# A nanobody against an archaeal MmcQ/YjbR family protein

A phenylalanine on a target loop was the landmark of this site, with side chains from the starting nanobody's framework, CDR2 and CDR3 gathered around it. The target was an MmcQ/YjbR family DNA-binding protein from Candidatus Bathyarchaeota archaeon, and the binder was a VHH of 126 residues. All structures and outcomes described here are a model's predictions, plausible but untested by experiment.

Target sequence: MKTTTKKAKLIKIDPRFERVAADYTGDPSVKRGRMFSSENVLSVNGKIFAMLNKGRFVLKLPKERVDQLVSQRLGLNWGPGPRRLMKEWVAIESTKPSWVELAREAYEFVKEPRS

Starting binder: QVQLQESGGGLVQAGGSLRLSCAASERTSSFNSMGWFRQGPGKEREFAAAIVLQLDGTYYADSVKGRFTISRDNDKNTVYLQMNSLKPDDTAVYYCAALPLGHFAYDGSAKDFSYWGQGTQVTVSS

Here is the predicted structure of the unmutated complex.
């Protein structure tokens, strides 16, 4: 039995991420792709705002919003390693919040130019 | 044009260490990713290590995992590859590569990277 070559962006589908991504298919500033251990990545103007990283839904949000989500036990601070937690990144650990709505918050936060 | 300049290659005995540097002509914030590829004698260019700069995330080929460490110094627009426990099979030309913002490196394929350095030779003797 031969091994099937997997395509980079469609190896495993998460229906909730598909719903998030669908909101942006008509936005030319938004790109969707895959990067190393992140199976799905959404960027706006080159800046990542949402992704699936090792099966977790990860978003870039203002620090205050990240802190709120963590305090409500809806997510955890996220970083590229266990000792490198980042202030403006959160991994969502609950099914209660809408991924679609959180991704919209992240998109709006990230698309603004920052000096 | 973006320019990448590697340095730090050389001859080293097996078990030794080297640190490669890649200085970029632009700020590292202009890139999504920077990384290192290598090409041994008679072999195809293969992925060794990368850093996704937006996430500060590091990624390694299985053959170097645990022995090589990629890092960066944004003030110097430079990424480094610390190579420890070197083996003769690590002998290769090492190339720095970079990918601008708005582009993705799906699985570390060389085709995904836009900018390349000229390479620096690493030779590991037994």

Residues are numbered sequentially along each chain, without an antibody numbering scheme. The phenylalanine, target F36, shared its loop with R34, M35 and S37. A second patch, formed by target I48, M51, W78 and W89, met the binder's CDR2. Every swap was made in the binder, and each variant was built on the best design so far.

## CDR2 and the hydrophobic patch

The first variant was D56P/L101E. Binder D56, in CDR2, had only grazed target P80, and L101, in CDR3, had made similarly light contact with target G46. The predicted result was a large regression from the starting design. The model could no longer place the binder with confidence. Proline may have strained CDR2, or glutamate may have been costly to bring against the target, but the two effects could not be separated.

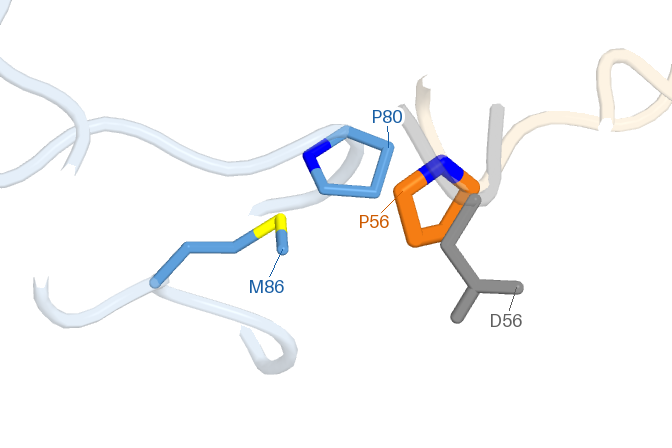
D56P near target P80 and M86, with the old side chain in gray, the new one in orange and target residues in blue. Each close-up shows one of several predicted models, with close polar atoms joined by dashes; the text counts only contacts that most of the models share.

L55A shortened the CDR2 leucine that had rested against target I48, M51, W78 and W89. With this swap, the binder was predicted to bind far less tightly, and no reliable pose emerged. Alanine's methyl group probably could not cover so broad a hydrophobic patch, which suggested that position 55 was an anchor.

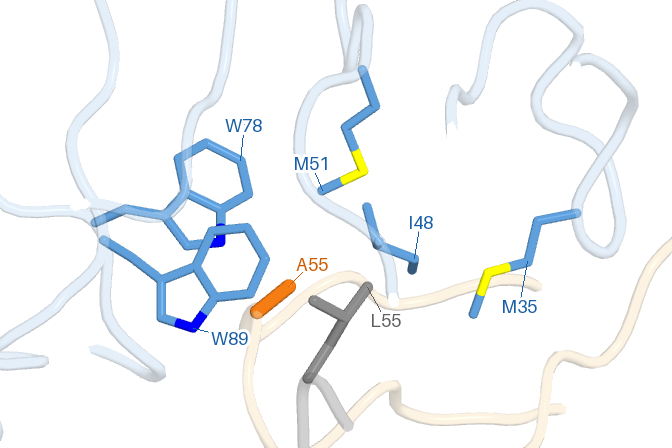
L55A among target M35, I48, M51, W78 and W89.

## Around the F36 loop

A50I enlarged a CDR2 residue that had just reached target F36. The binder with A50I roughly matched the starting design in predicted binding, and the swap was not kept. The isoleucine packed against F36, while binder L55 gained target M35 and binder F104 gained target I48. However, binder G102 and F104 lost their hold on target K31, and binder A105 left F36. The gains and losses may have cancelled.

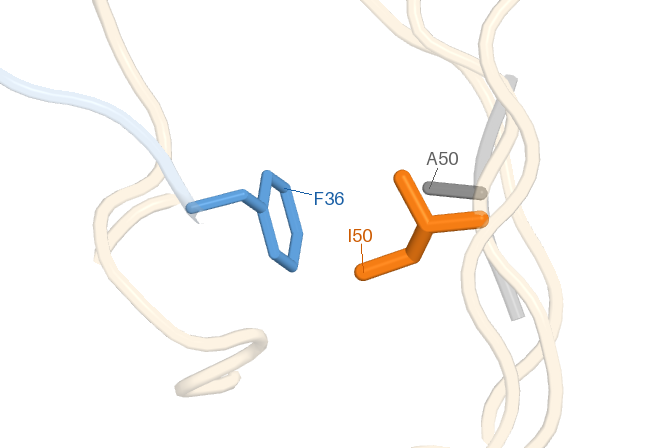
A50I beside target F36.

Y106R replaced a CDR3 tyrosine that had lain against target G33 and R34 and made a backbone-to-backbone hydrogen bond with F36. The computed outcome was an improvement on the starting design, and Y106R was carried forward. Arginine kept the R34 contact and the hydrogen bond but no longer packed on G33. These contacts did not explain the gain, especially as the swap put one positive side chain beside another.

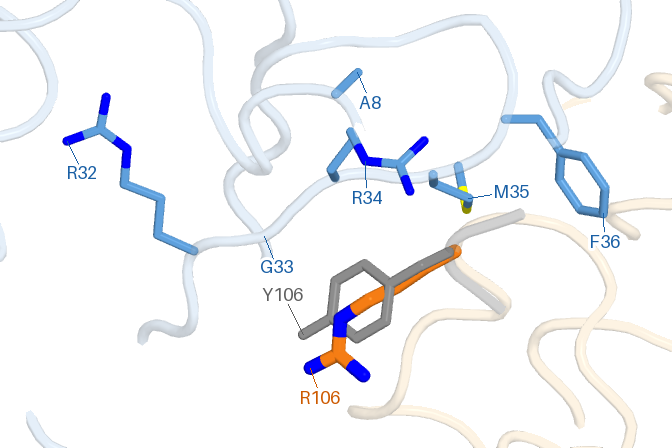
Y106R with target R32, G33, R34, M35 and F36.

Y59F/L101W removed the hydroxyl from a CDR2 tyrosine that packed on target F36 and enlarged the leucine that now sat against target G46. With these swaps, the binder was expected to bind much less tightly than the best design so far. Binder F59 still met F36, but W101 only skimmed target N45, G46 and K47. The missing hydroxyl, a poorly seated indole or both could have been responsible.

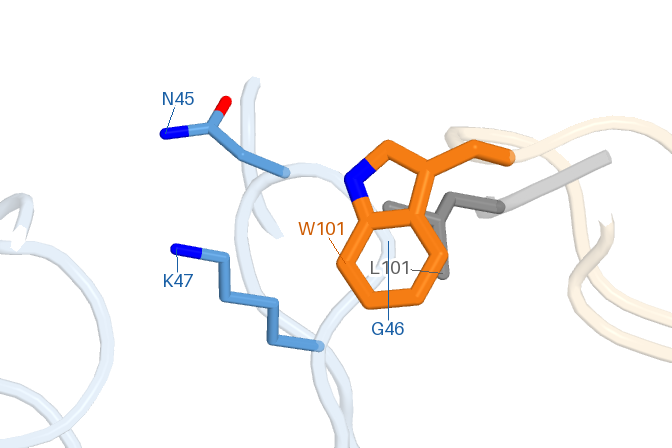
L101W next to target N45, G46 and K47.

Y59L/D107K changed the same tyrosine along with a CDR3 aspartate at the edge of target F36. In the model, the binder with this pair fell far short of the best design so far. Yet both new side chains packed on F36, binder F104 gained target R32 and R34, and binder A105 added a backbone hydrogen bond to F36. The contacts did not account for the drop. Losing the aromatic ring, or adding positive charge near an arginine-bearing loop, may have mattered.

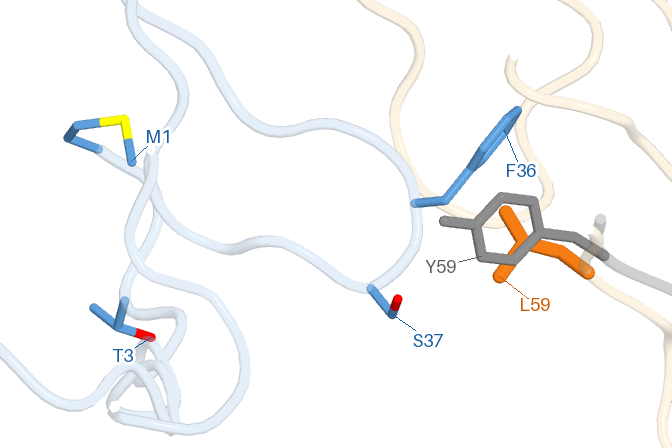
Y59L with target M1, T3, F36 and S37.

V52I added one carbon to a CDR2 side chain lying against target M35 and F36. The prediction was essentially no change from the best design so far, so valine stayed. Isoleucine held the same partners. Binder Y59 gained a hydrogen bond to target S37 and binder F104 reached target R32, while binder A105 lost F36. The position seemed to tolerate the extra bulk without profiting from it.

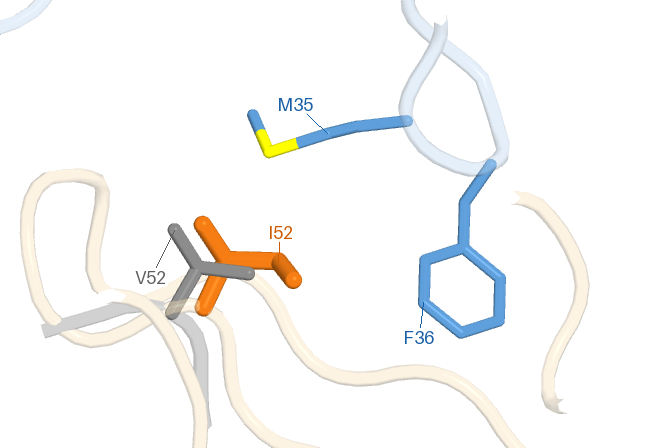
V52I against target M35 and F36.

## The P80 edge and the CDR3 contacts

G57L/D107N altered two peripheral residues, as binder G57 had only brushed target P80 and D107 had only brushed target F36. With both swaps, the binder was modelled as binding about as tightly as the best design so far, and neither was retained. L57 packed on target W78 and P80, while N107 made no lasting contact. Binder D56 settled on P80, and binder Y59 and A105 gained hydrogen bonds to target E39 and F36, respectively, but binder Q54 lost its packing on target K47. The added contacts brought no evident net benefit.

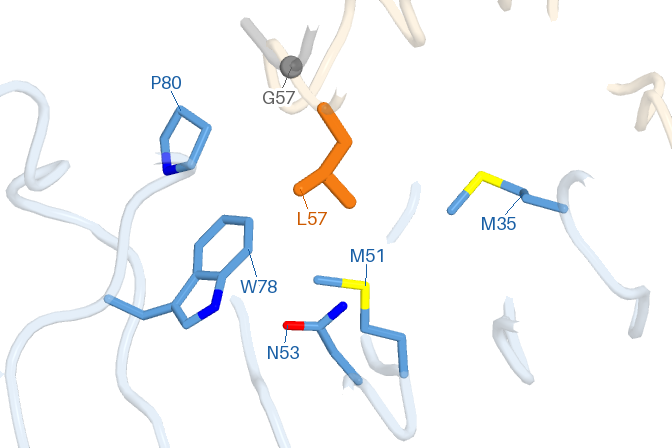
G57L near target M51, N53, W78 and P80.

G57P put proline in place of that same glycine beside target P80. The binder with G57P was predicted to underperform the best design so far by a wide margin, and its placement became uncertain. Since leucine had been accommodated here, the likelier problem was proline's restricted backbone or missing amide hydrogen.

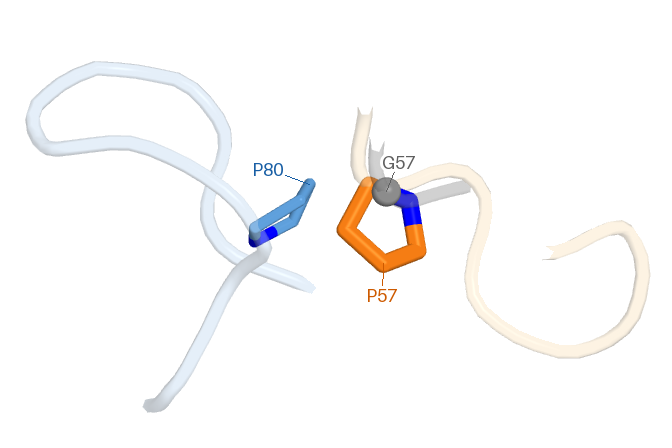
G57P beside target P80.

Y59S/D107I returned to the tyrosine that leaned on target F36 and the aspartate that grazed it. The modelled outcome was a large regression from the best design so far. I107 packed against F36, but S59 scarcely reached it, and binder A105 lost its contact there. Every variant that replaced Y59 had fared poorly, hinting that the whole tyrosine mattered, although each had carried a second swap.

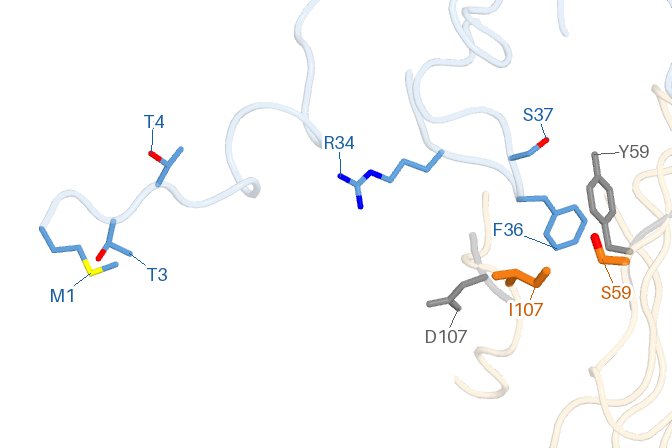
Y59S/D107I around target R34, F36 and S37.

L55K/F104Y changed the leucine on the target's hydrophobic patch and the CDR3 phenylalanine that lay across target K31, G33, M35 and V41. With this pair, the binder was predicted to hold the target far less tightly than the best design so far. No dependable pose was found. Burying lysine's charge among nonpolar residues was a plausible cause, though the added hydroxyl at 104 could not be judged separately.

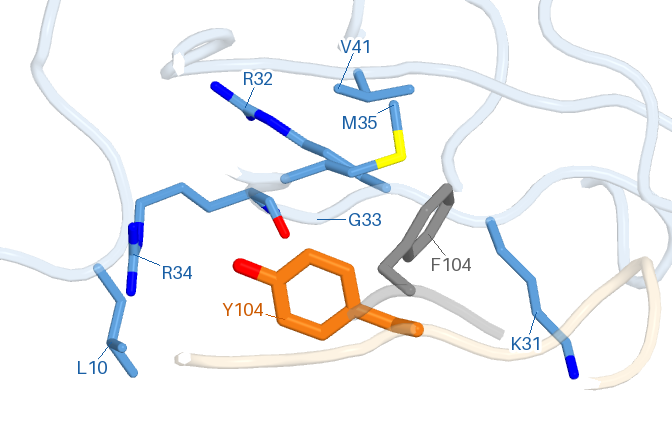
F104Y, overlaid on the earlier design's pose, with target K31, G33, M35 and V41.

G57M/A105S replaced the glycine near target P80 and a CDR3 alanine that packed on target F36. The binder with these swaps was predicted to outbind the best design so far, and both were carried forward with Y106R. M57 lay against target W78 and P80, and S105 traded packing for a backbone-to-backbone hydrogen bond with F36. Binder Y59 also hydrogen-bonded to target S37, and binder F104 reached target R32. Flexible methionine may have suited this edge, or serine may have helped align the backbones. G57L/D107N had produced similar contacts without a gain, so those contacts alone were an incomplete explanation.

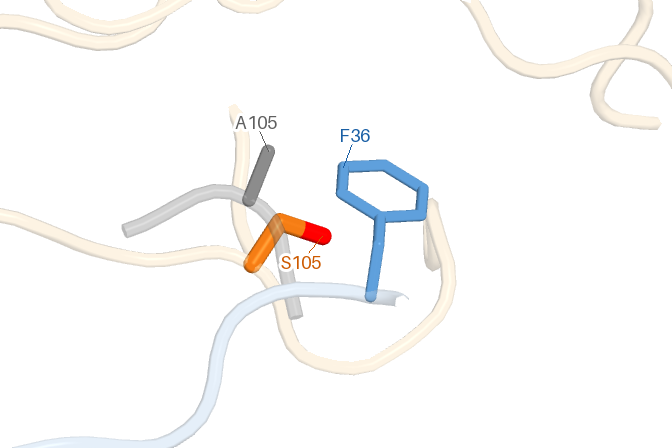
A105S beside target F36.

## The interface at R34

R106I/D107S removed two neighboring charges from CDR3. Binder R106 had packed on target R34, despite their like charges, and bonded to the F36 backbone, while D107 had hardly touched F36. The computed result was a steep regression from the best design so far. I106 only grazed R34 and F36 and lost the hydrogen bond, and S107 remained peripheral. Binder F104 exchanged target K31 and R32 for S43 and I48, suggesting that CDR3 had shifted.

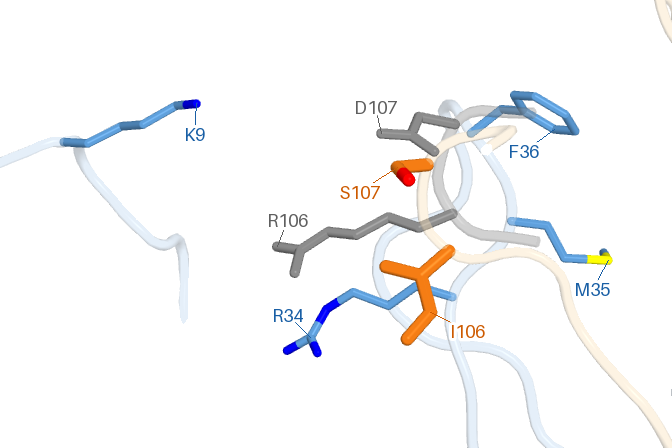
R106I/D107S with target K9, R34, M35 and F36.

N32S/R106I paired the same arginine swap with a change in CDR1, where N32 had lightly touched target M35 and I48. With these swaps, the binder was expected to bind far more weakly than the best design so far. S32 had no stable partner, and I106 kept the backbone bond but lost its packing on target R34. Binder F104 again left target K31 for S43 and I48, and hydrogen bonds to target G46 and S37 disappeared. R106I was the common suspect, though never tested alone. Its shorter, beta-branched side chain may have been unable to lie along R34 as tyrosine and arginine had.

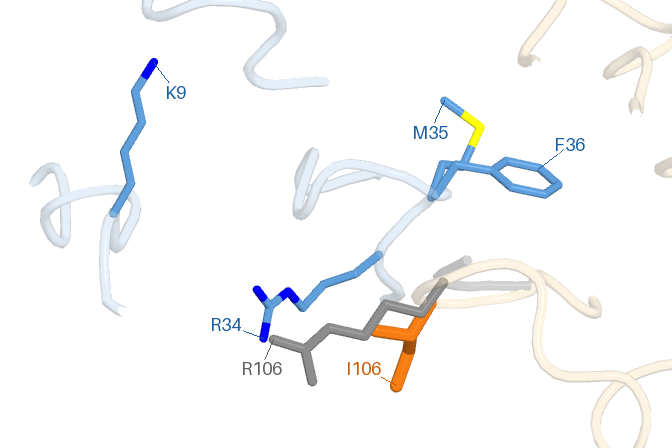
R106I near target K9, R34, M35 and F36.

## The tryptophans and M35

L55Y/S105T changed the leucine on target I48, M51, W78 and W89 and the serine bonded to the target F36 backbone. The predicted outcome was an improvement on the best design so far, and both swaps were kept. Y55 retained the leucine's partners, while T105 preserved the hydrogen bond and added packing on M35 and F36. Binder N32, A50 and Q54 gained target M35, F36 and W89, respectively, although Q54 lost its bond to target G46. An aromatic ring may have covered the patch more fully, and threonine's methyl may have filled space beside the loop, but neither swap was isolated.

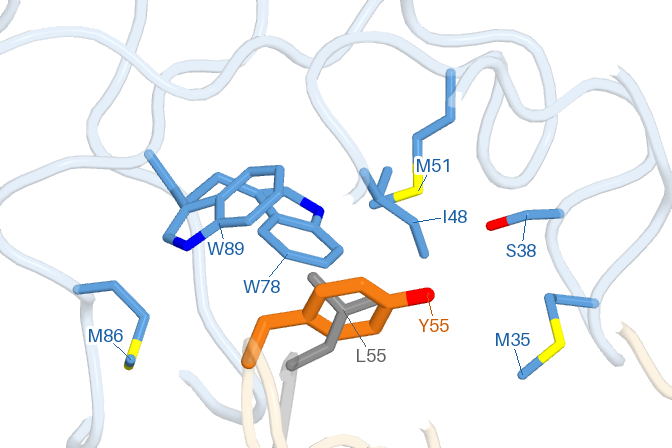
L55Y among target M35, I48, M51, W78 and W89.

## The whole interface

The best design overall carried L55Y/G57M/A105T/Y106R relative to the start. It was predicted to bind far better than the starting design, and its interface was modelled with confidence.

Final binder: QVQLQESGGGLVQAGGSLRLSCAASERTSSFNSMGWFRQGPGKEREFAAAIVLQYDMTYYADSVKGRFTISRDNDKNTVYLQMNSLKPDDTAVYYCAALPLGHFTRDGSAKDFSYWGQGTQVTVSS

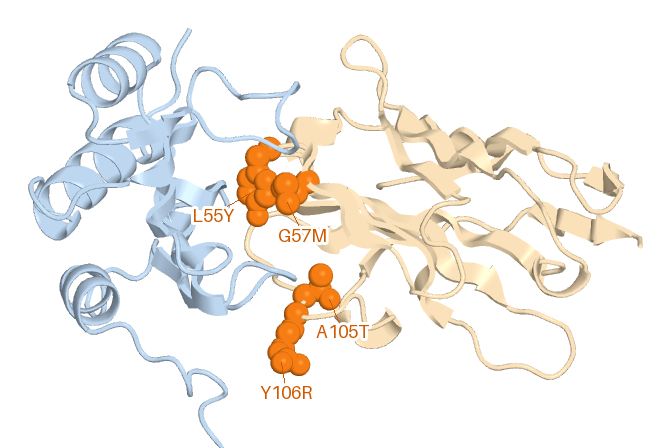
The final complex, with the target in pale blue, the binder in pale orange and side chains that differ from the start as orange spheres.

The predictions favored a binder that both enclosed the F36 loop and covered the hydrophobic patch. Binder F47, A50, V52, Y59 and T105 surrounded target F36, and positions 105 and 106 bonded to its backbone. The favored arrangement had tyrosine at 59, a compact residue such as threonine at 105, a long side chain such as arginine at 106, and phenylalanine at 104 across the adjoining strands. On the patch, it had a large, uncharged residue at 55, leucine or tyrosine, with methionine at 57 reaching target W78 and P80. Binder Q54 added a hydrogen bond to the target I48 backbone, and binder D56 formed a salt bridge with target R84.

Extra bulk at binder positions 50 and 52 brought no predicted benefit. The clearest things to avoid were alanine at 55 and proline at 57. On the weaker evidence of paired swaps, the predictions also disfavored lysine at 55, proline at 56, isoleucine at 106, glutamate or tryptophan at 101, and replacing the tyrosine at 59.